User: What surface of the bacterial sulfur carrier protein ThiS does this antibody Fv cover?

The target: MTTVPITLNGDPAEVDPGITLAALLERLGIEPRRVVVEHNRRVLRAGDYEGAVLDAGDEVEIVQLVGGG

The starting heavy and light chains: VH: EVQLVQSGAEVKKPGASVKVSCKASGYSIKFYKMYWVRQAPGQGLEWIGEINLLLGTINFNEKFKSRATLTVDTSTSTAYLELSSLRSEDTAVYYCARSDPGDYWGQGTLVTVSS VL: DIQMTQSPSSLSASVGDRVTITCKASQNVNTWLAWFQQKPGKAPKGLIRSASTLESGVPSRFSGSGSGTDFTLTISSLQPEDFATYYCQQYLSSPLTFGQGTKVEIK

Folding the sequences together gives this model.
Amino acid sequence: MTTVPITLNGDPAEVDPGITLAALLERLGIEPRRVVVEHNRRVLRAGDYEGAVLDAGDEVEIVQLVGGG
Amino acid sequence: EVQLVQSGAEVKKPGASVKVSCKASGYSIKFYKMYWVRQAPGQGLEWIGEINLLLGTINFNEKFKSRATLTVDTSTSTAYLELSSLRSEDTAVYYCARSDPGDYWGQGTLVTVSS
Amino acid sequence: DIQMTQSPSSLSASVGDRVTITCKASQNVNTWLAWFQQKPGKAPKGLIRSASTLESGVPSRFSGSGSGTDFTLTISSLQPEDFATYYCQQYLSSPLTFGQGTKVEIK
Repeated sequence: MTTVPITLNGDPAEVDPGITLAALLERLGIEPRRVVVEHNRRVLRAGDYEGAVLDAGDEVEIVQLVGGG
Repeated sequence: EVQLVQSGAEVKKPGASVKVSCKASGYSIKFYKMYWVRQAPGQGLEWIGEINLLLGTINFNEKFKSRATLTVDTSTSTAYLELSSLRSEDTAVYYCARSDPGDYWGQGTLVTVSS
Repeated sequence: DIQMTQSPSSLSASVGDRVTITCKASQNVNTWLAWFQQKPGKAPKGLIRSASTLESGVPSRFSGSGSGTDFTLTISSLQPEDFATYYCQQYLSSPLTFGQGTKVEIK
């Protein structure tokens, strides 16, 4: 079984090939409206997650959104 | 393969505490939140709370908030639920589960509280 | 908190019948809805994830549909081994919540 290595919140993680950020959040059980995601140091909004495909070596930071911005 | 293996059955007196363990294998316990549910005899499923090491959060059903403690020992890949001030109505099967569409559940731990 | 309400609470049906169980969420859960089967003395077993995706090894007579707040589990031709209690669960947001369960009995 082939997986793709990424860094997730500073730790090594393995994900399925071709996974999107939206699918990753679902598999982690994380509500998209309650987090902010940085993908390779680019801050994304919930509407961008379906189009953000993860590749080997990608850096993903997921941070809980607390209150308004 | 993902497995969640829980500690054995417990018999407790009212007022005591119980600590149920849930050993995870086949994945990194750091990334997936673990939640706990219980099921009293003849009743439905009741969510107790969850711990998410990735986000650094712990959330409880308000009913249990003052009596429940959730912890994880990452070196042993083991999650724990501790429930204090036990009452007879706490008699139930307690399950750990990985809260994702993969649907991984522990085998359950019967806790009996007899007065 | 998102409340999950199942209908009916119980039902009796004959082998071969089409059985429909509904689940209503108090808030939009998109497709983050799962269905579980539980037989007496066993841990729940996942049937459907993401509202309509069958878990591996689940017979094709089971199907799920819906999005948002209204969801349906259907058993197209009830079998004797389908005697169980069925639960829906939203996993979009904490606290995770279950429906109260639907007990399916074979006539």

Reply: It covers a helix end and its loop, Glu26 to Glu31, and neighbouring strands bearing Leu8, Ala13 and Ile62. Numbering is sequential along each chain. All structures and outcomes here are computed, not measured, and may be mistaken.

User: What do heavy F31G and P101V do?

Reply: The design is far inferior by the score. In the parent, heavy Phe31 in CDR-H1 lies against target Leu8, Asp11 and Ala13, while heavy Pro101 in CDR-H3 grazes Glu26 and Arg27. No reliable pose emerges. Losing the ring may matter, but the mutations come together.

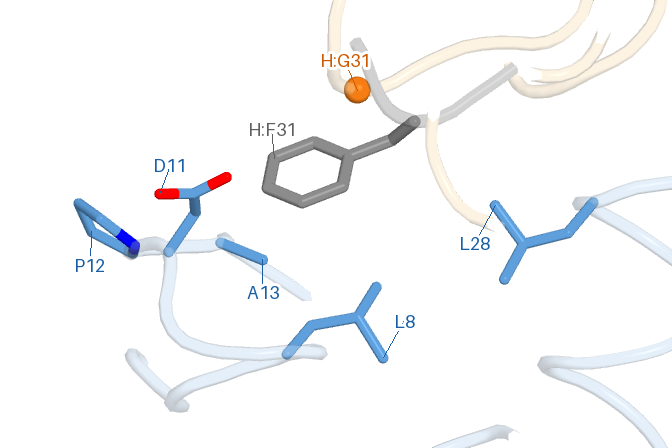
Heavy F31G near target Leu8, Asp11 and Ala13, with the old side chain gray, the new orange and target residues blue. Throughout, dashed lines are the polar contacts of just the one model drawn; the description keeps to bonds found in a majority of the models.

User: And heavy L55N with T57S, in CDR-H2?

Reply: By the score, this is far inferior, and its placement is uncertain. Heavy Leu55 rests on target Ile62, whereas Thr57 only brushes Gln64. Polar asparagine probably suits that hydrophobic spot poorly.

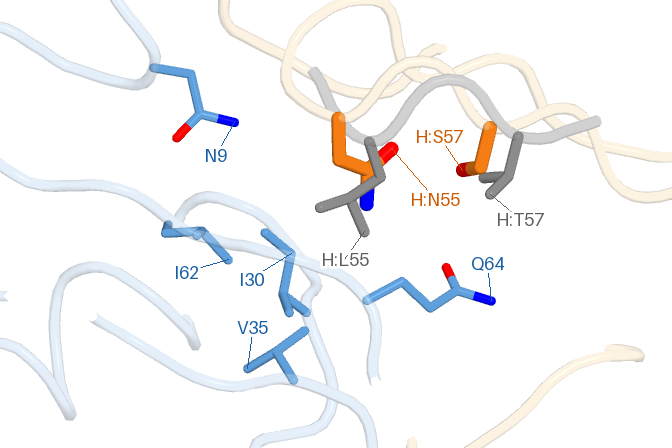
Heavy L55N and T57S, overlaid on the parent's pose, near target Ile62 and Gln64.

User: What about heavy Y32R and D100R with light L92Y?

Reply: They score as far inferior, with no dependable pose. Only heavy Tyr32 has steady contacts to lose, on target Arg27 and Leu28. Two new arginines near Arg27 might also be repelled.

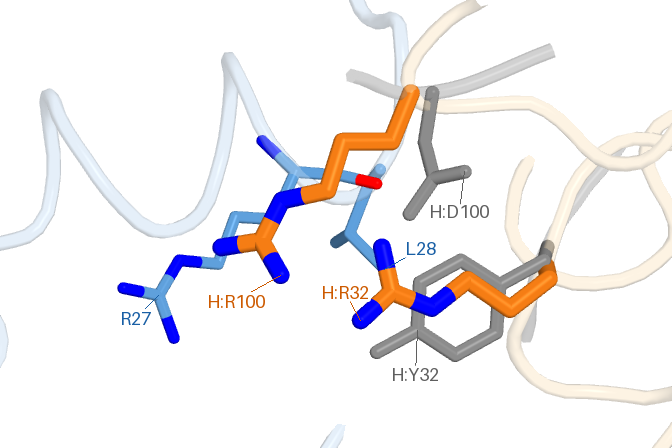
Heavy Y32R and D100R, overlaid on the parent's pose, near target Arg27 and Leu28.

User: How do heavy F31V and T57R with light S93H fare?

Reply: The result is inferior by the score, its pose unresolved. Valine is hydrophobic but may be too short to replace the ring on target Leu8. The other two positions have only fleeting contacts in the parent.

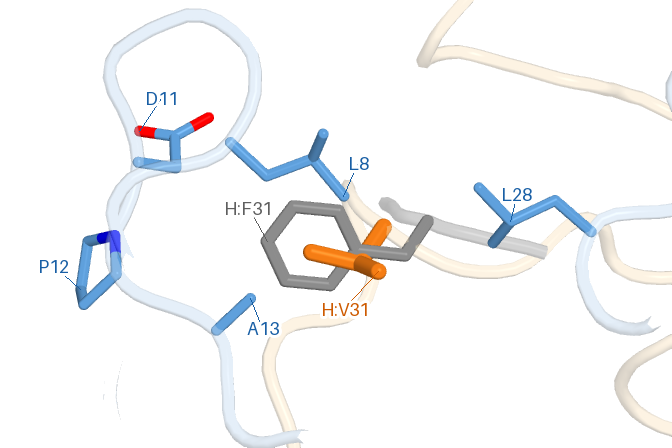
Heavy F31V near target Leu8, Asp11 and Ala13.

User: Heavy L54R with light L92I?

Reply: The score rates it far inferior. Heavy Leu54 sits against target Leu8 and Asn9, with a backbone hydrogen bond to Asn9; light Leu92 has no steady partner. No trustworthy pose forms, perhaps because a charge is costly beside Leu8.

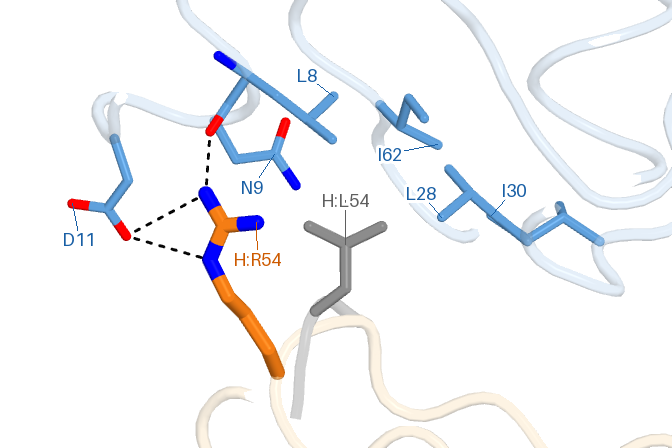
Heavy L54R near target Leu8 and Asn9.

User: What if it is heavy L54T, with light S93R?

Reply: That is also far inferior, without a settled pose. Threonine is uncharged but smaller and more polar than leucine. Light Ser93 skims target Arg34, so an arginine there could add repulsion.

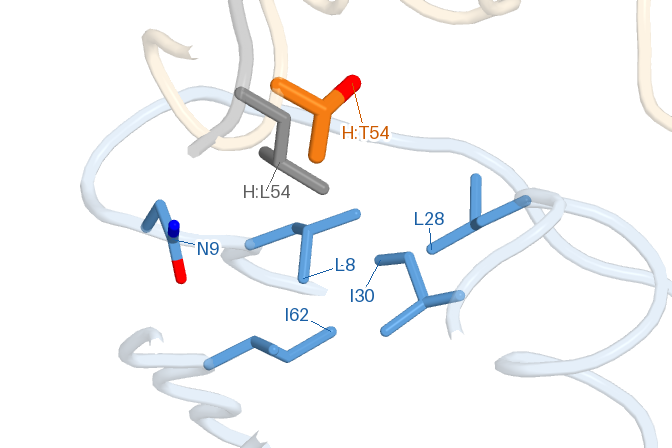
Heavy L54T, overlaid on the parent's pose, near target Leu8 and Asn9.

User: And heavy L54K with S99G?

Reply: Far inferior by the score, and not reliably placed, so the starting design remains the parent. Heavy Ser99 only skirts target Leu28 and Gly29. These replacements of heavy Leu54 together suggest a need for hydrophobic bulk, though none is isolated.

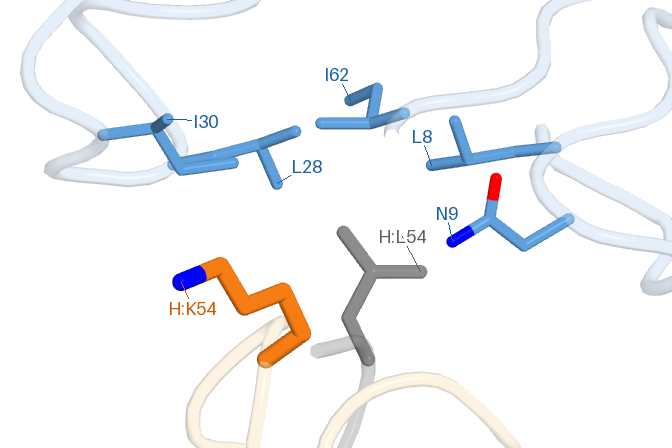
Heavy L54K near target Leu8 and Asn9.

User: What comes of heavy N52I, P101Y and D103K?

Reply: This design is superior by the score and becomes the parent. Heavy Tyr101 lies against target Glu26 and Arg27, which proline hardly reaches. Heavy Ser99 gains a hydrogen bond to the Leu28 backbone, and light Tyr91 meets Glu26. However, light Trp32 leaves Glu31, and heavy Arg98 nears the like-charged Arg27. The broad ring plausibly helps, but heavy positions 52 and 103, lacking steady contacts before and after, could act indirectly.

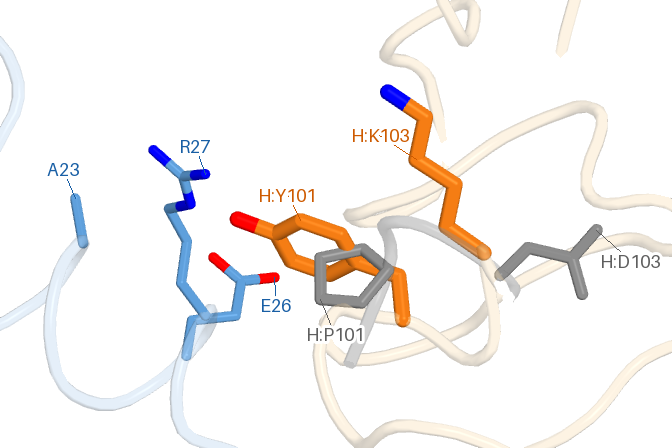
Heavy P101Y and D103K near target Glu26 and Arg27.

User: How about heavy S99D and K103G?

Reply: The pair is inferior to the new parent. Heavy Ser99 hydrogen-bonds to the backbone of target Arg27 and Leu28; aspartate merely brushes Arg27, perhaps because it cannot donate such bonds. Neither residue at heavy 103 makes steady contact.

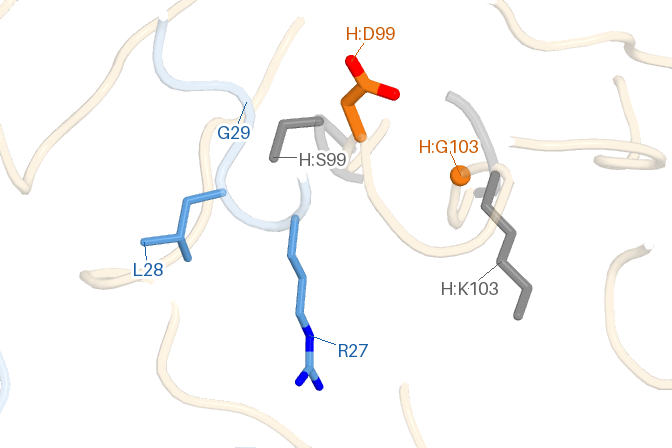
Heavy S99D and K103G near target Arg27 and Leu28.

User: Heavy Y101F with light S93P?

Reply: The score finds this superior, and both mutations carry forward. Heavy Phe101 still covers target Glu26 and Arg27, so the hydroxyl seems dispensable. Light Pro93 settles against Glu31, which serine only grazes. Light Leu92 gains Glu26 and Gly29, and heavy Phe31 gains Pro12. Proline may steady CDR-L3, though the credit cannot be divided.

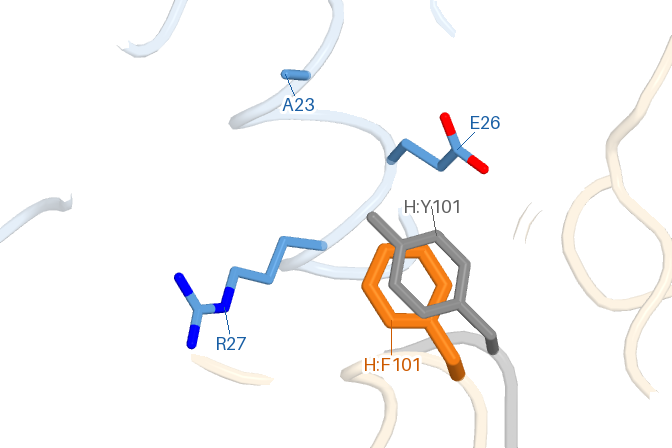
Heavy Y101F near target Glu26 and Arg27.

User: What happens with heavy D100N and K103G plus light P93S?

Reply: They make the design inferior by the score. Heavy Asp100 has a salt bridge and a backbone hydrogen bond with target Arg27; neutral asparagine keeps neither. Light Ser93 loosens from Glu31, heavy Phe101 loses Glu26, and light Leu92 loses Glu26 and Gly29, although light Trp32 gains Ile30.

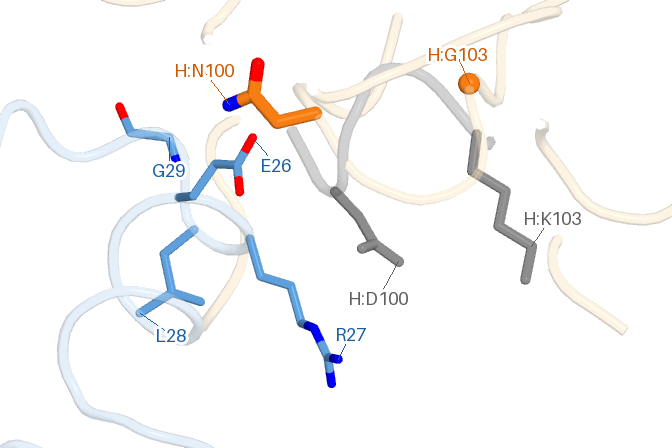
Heavy D100N and K103G near target Glu26 and Arg27.

User: And heavy K30R with F31R?

Reply: This one scores as far inferior. Heavy Lys30 forms a salt bridge with target Asp11 that arginine, despite its charge, does not reproduce. Heavy Arg31 keeps Leu8 and Ala13 and hydrogen-bonds to the Pro12 backbone, but loses Asp11. Two backbone hydrogen bonds also disappear, heavy Lys33 to Leu28 and heavy Asp100 to Arg27, suggesting a shifted fit.

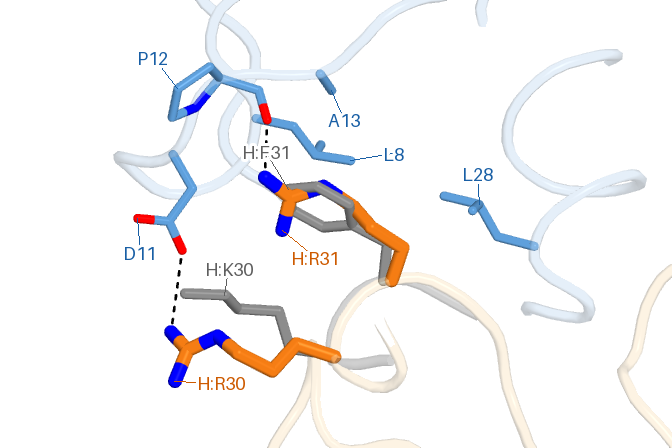
Heavy F31R and K30R near target Leu8, Asp11 and Pro12.

User: Heavy L54H and L55V?

Reply: They are far inferior by the score, leaving no credible pose. In this parent, heavy Leu54 touches target Asn9, and Leu55 spans Ile30, Val35, Ile62, Val63 and Gln64. Histidine adds polarity, and valine may not reach across that largely hydrophobic patch.

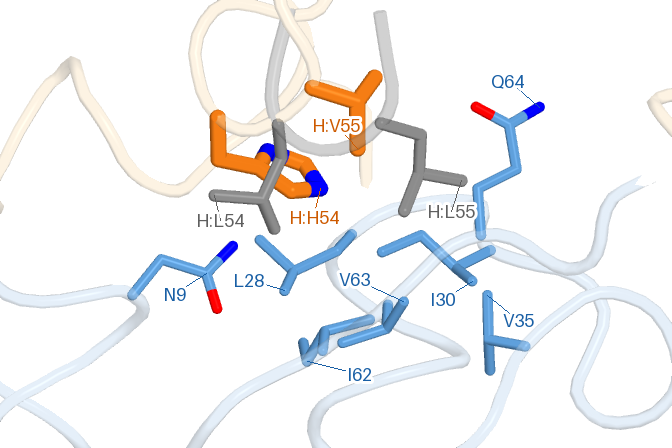
Heavy L54H and L55V near target Asn9, Ile30 and Ile62.

User: What do heavy S28N and S99A do?

Reply: They give a design superior by the score, which takes over as parent. Heavy Asn28 brushes target Asp11, where serine has no steady contact. Heavy Ala99 gives up serine's hydrogen bonds but stays against Leu28, and heavy Leu54 gains Ile62. A snug fit at 99 may matter more than those bonds, though the contacts do not fully explain the gain.

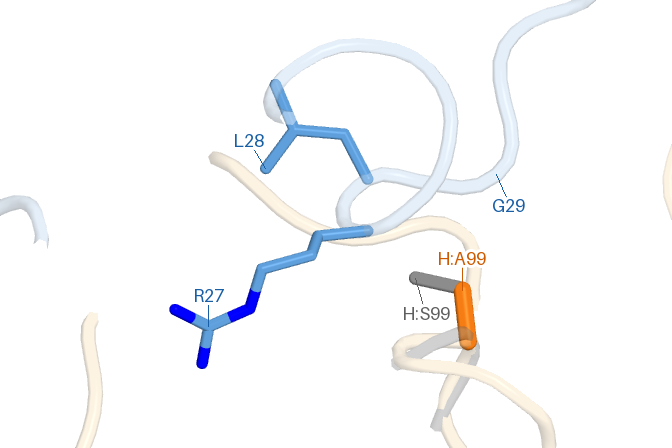
Heavy S99A near target Arg27 and Leu28.

User: How do heavy Y32N and A99L compare?

Reply: The score puts them far below the parent. Heavy Asn32 trades tyrosine's cover of target Arg27 and Leu28 for a hydrogen bond to the Arg27 backbone. Heavy Leu99 loses Leu28, possibly for lack of room. Heavy Asp100 gains Gly29, but heavy Lys33 loses its backbone bond, Leu54 loses Ile62, and Leu55 loses Val63.

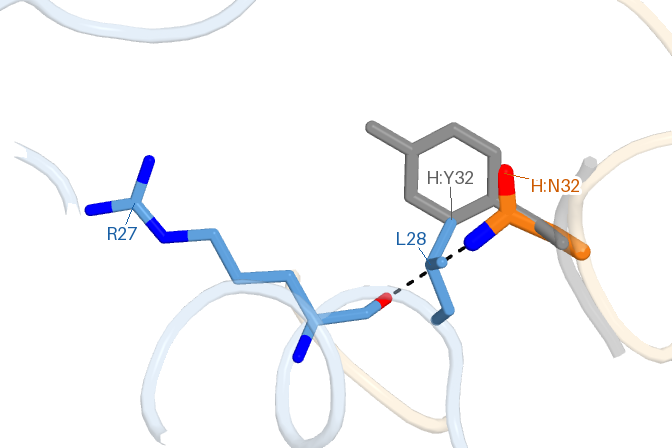
Heavy Y32N near target Arg27 and Leu28.

User: And heavy L55M with A99Y?

Reply: By the score, the design is far inferior. Heavy Met55 swaps target Val35 for Gln64, and heavy Tyr99 spreads over Arg27, Leu28 and Gly29. Yet heavy Lys33 and Asp100 lose their backbone bonds, and heavy Leu54 leaves Ile62. The bulky ring may prop the backbones apart.

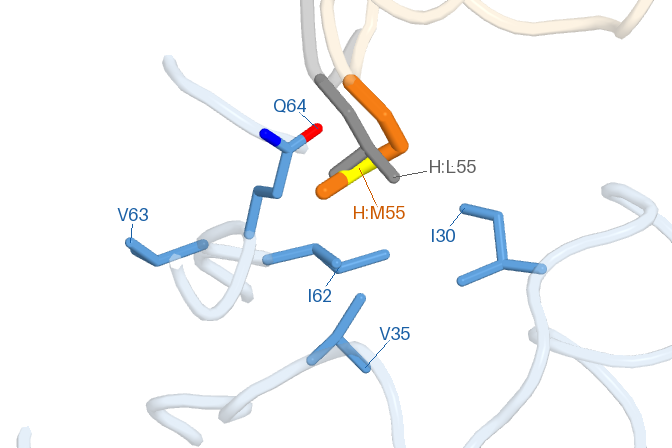
Heavy L55M near target Ile30, Val35 and Ile62.

User: Which design is best overall?

Reply: The one carrying heavy S28N, N52I, S99A, P101F and D103K with light S93P. It is far superior to the start by the score, with a confidently predicted interface.

Its sequences: VH: EVQLVQSGAEVKKPGASVKVSCKASGYNIKFYKMYWVRQAPGQGLEWIGEIILLLGTINFNEKFKSRATLTVDTSTSTAYLELSSLRSEDTAVYYCARADFGKYWGQGTLVTVSS VL: DIQMTQSPSSLSASVGDRVTITCKASQNVNTWLAWFQQKPGKAPKGLIRSASTLESGVPSRFSGSGSGTDFTLTISSLQPEDFATYYCQQYLPSPLTFGQGTKVEIK

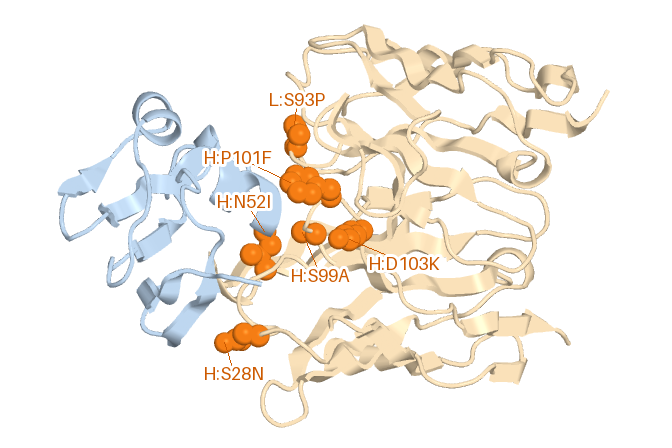
The final complex, with the target pale blue, the binder pale orange and side chains that differ from the start as orange spheres.

User: What does this target want from a binder?

Reply: The predictions favor hydrophobic cover: heavy Phe31 over target Leu8 and Ala13, heavy Leu54 by Leu8 and Ile62, and heavy Leu55 on Ile30, Val35 and Ile62. At the helix end they favor rings at heavy 32 and 101, and alanine at heavy 99, which seems to leave room for backbone bonds to Arg27 and Leu28.

Salt bridges join heavy Lys30 to target Asp11 and heavy Asp100 to Arg27. Light Ser50 and Tyr91 hydrogen-bond to Glu26, while light Leu92 and Pro93 lie against Glu31.

Since mutations always come in groups, each preference is an inference. The predictions argue against shrinking or adding polarity to heavy 31, 32, 54 and 55, placing bulk or charge at heavy 99, and giving up either salt bridge.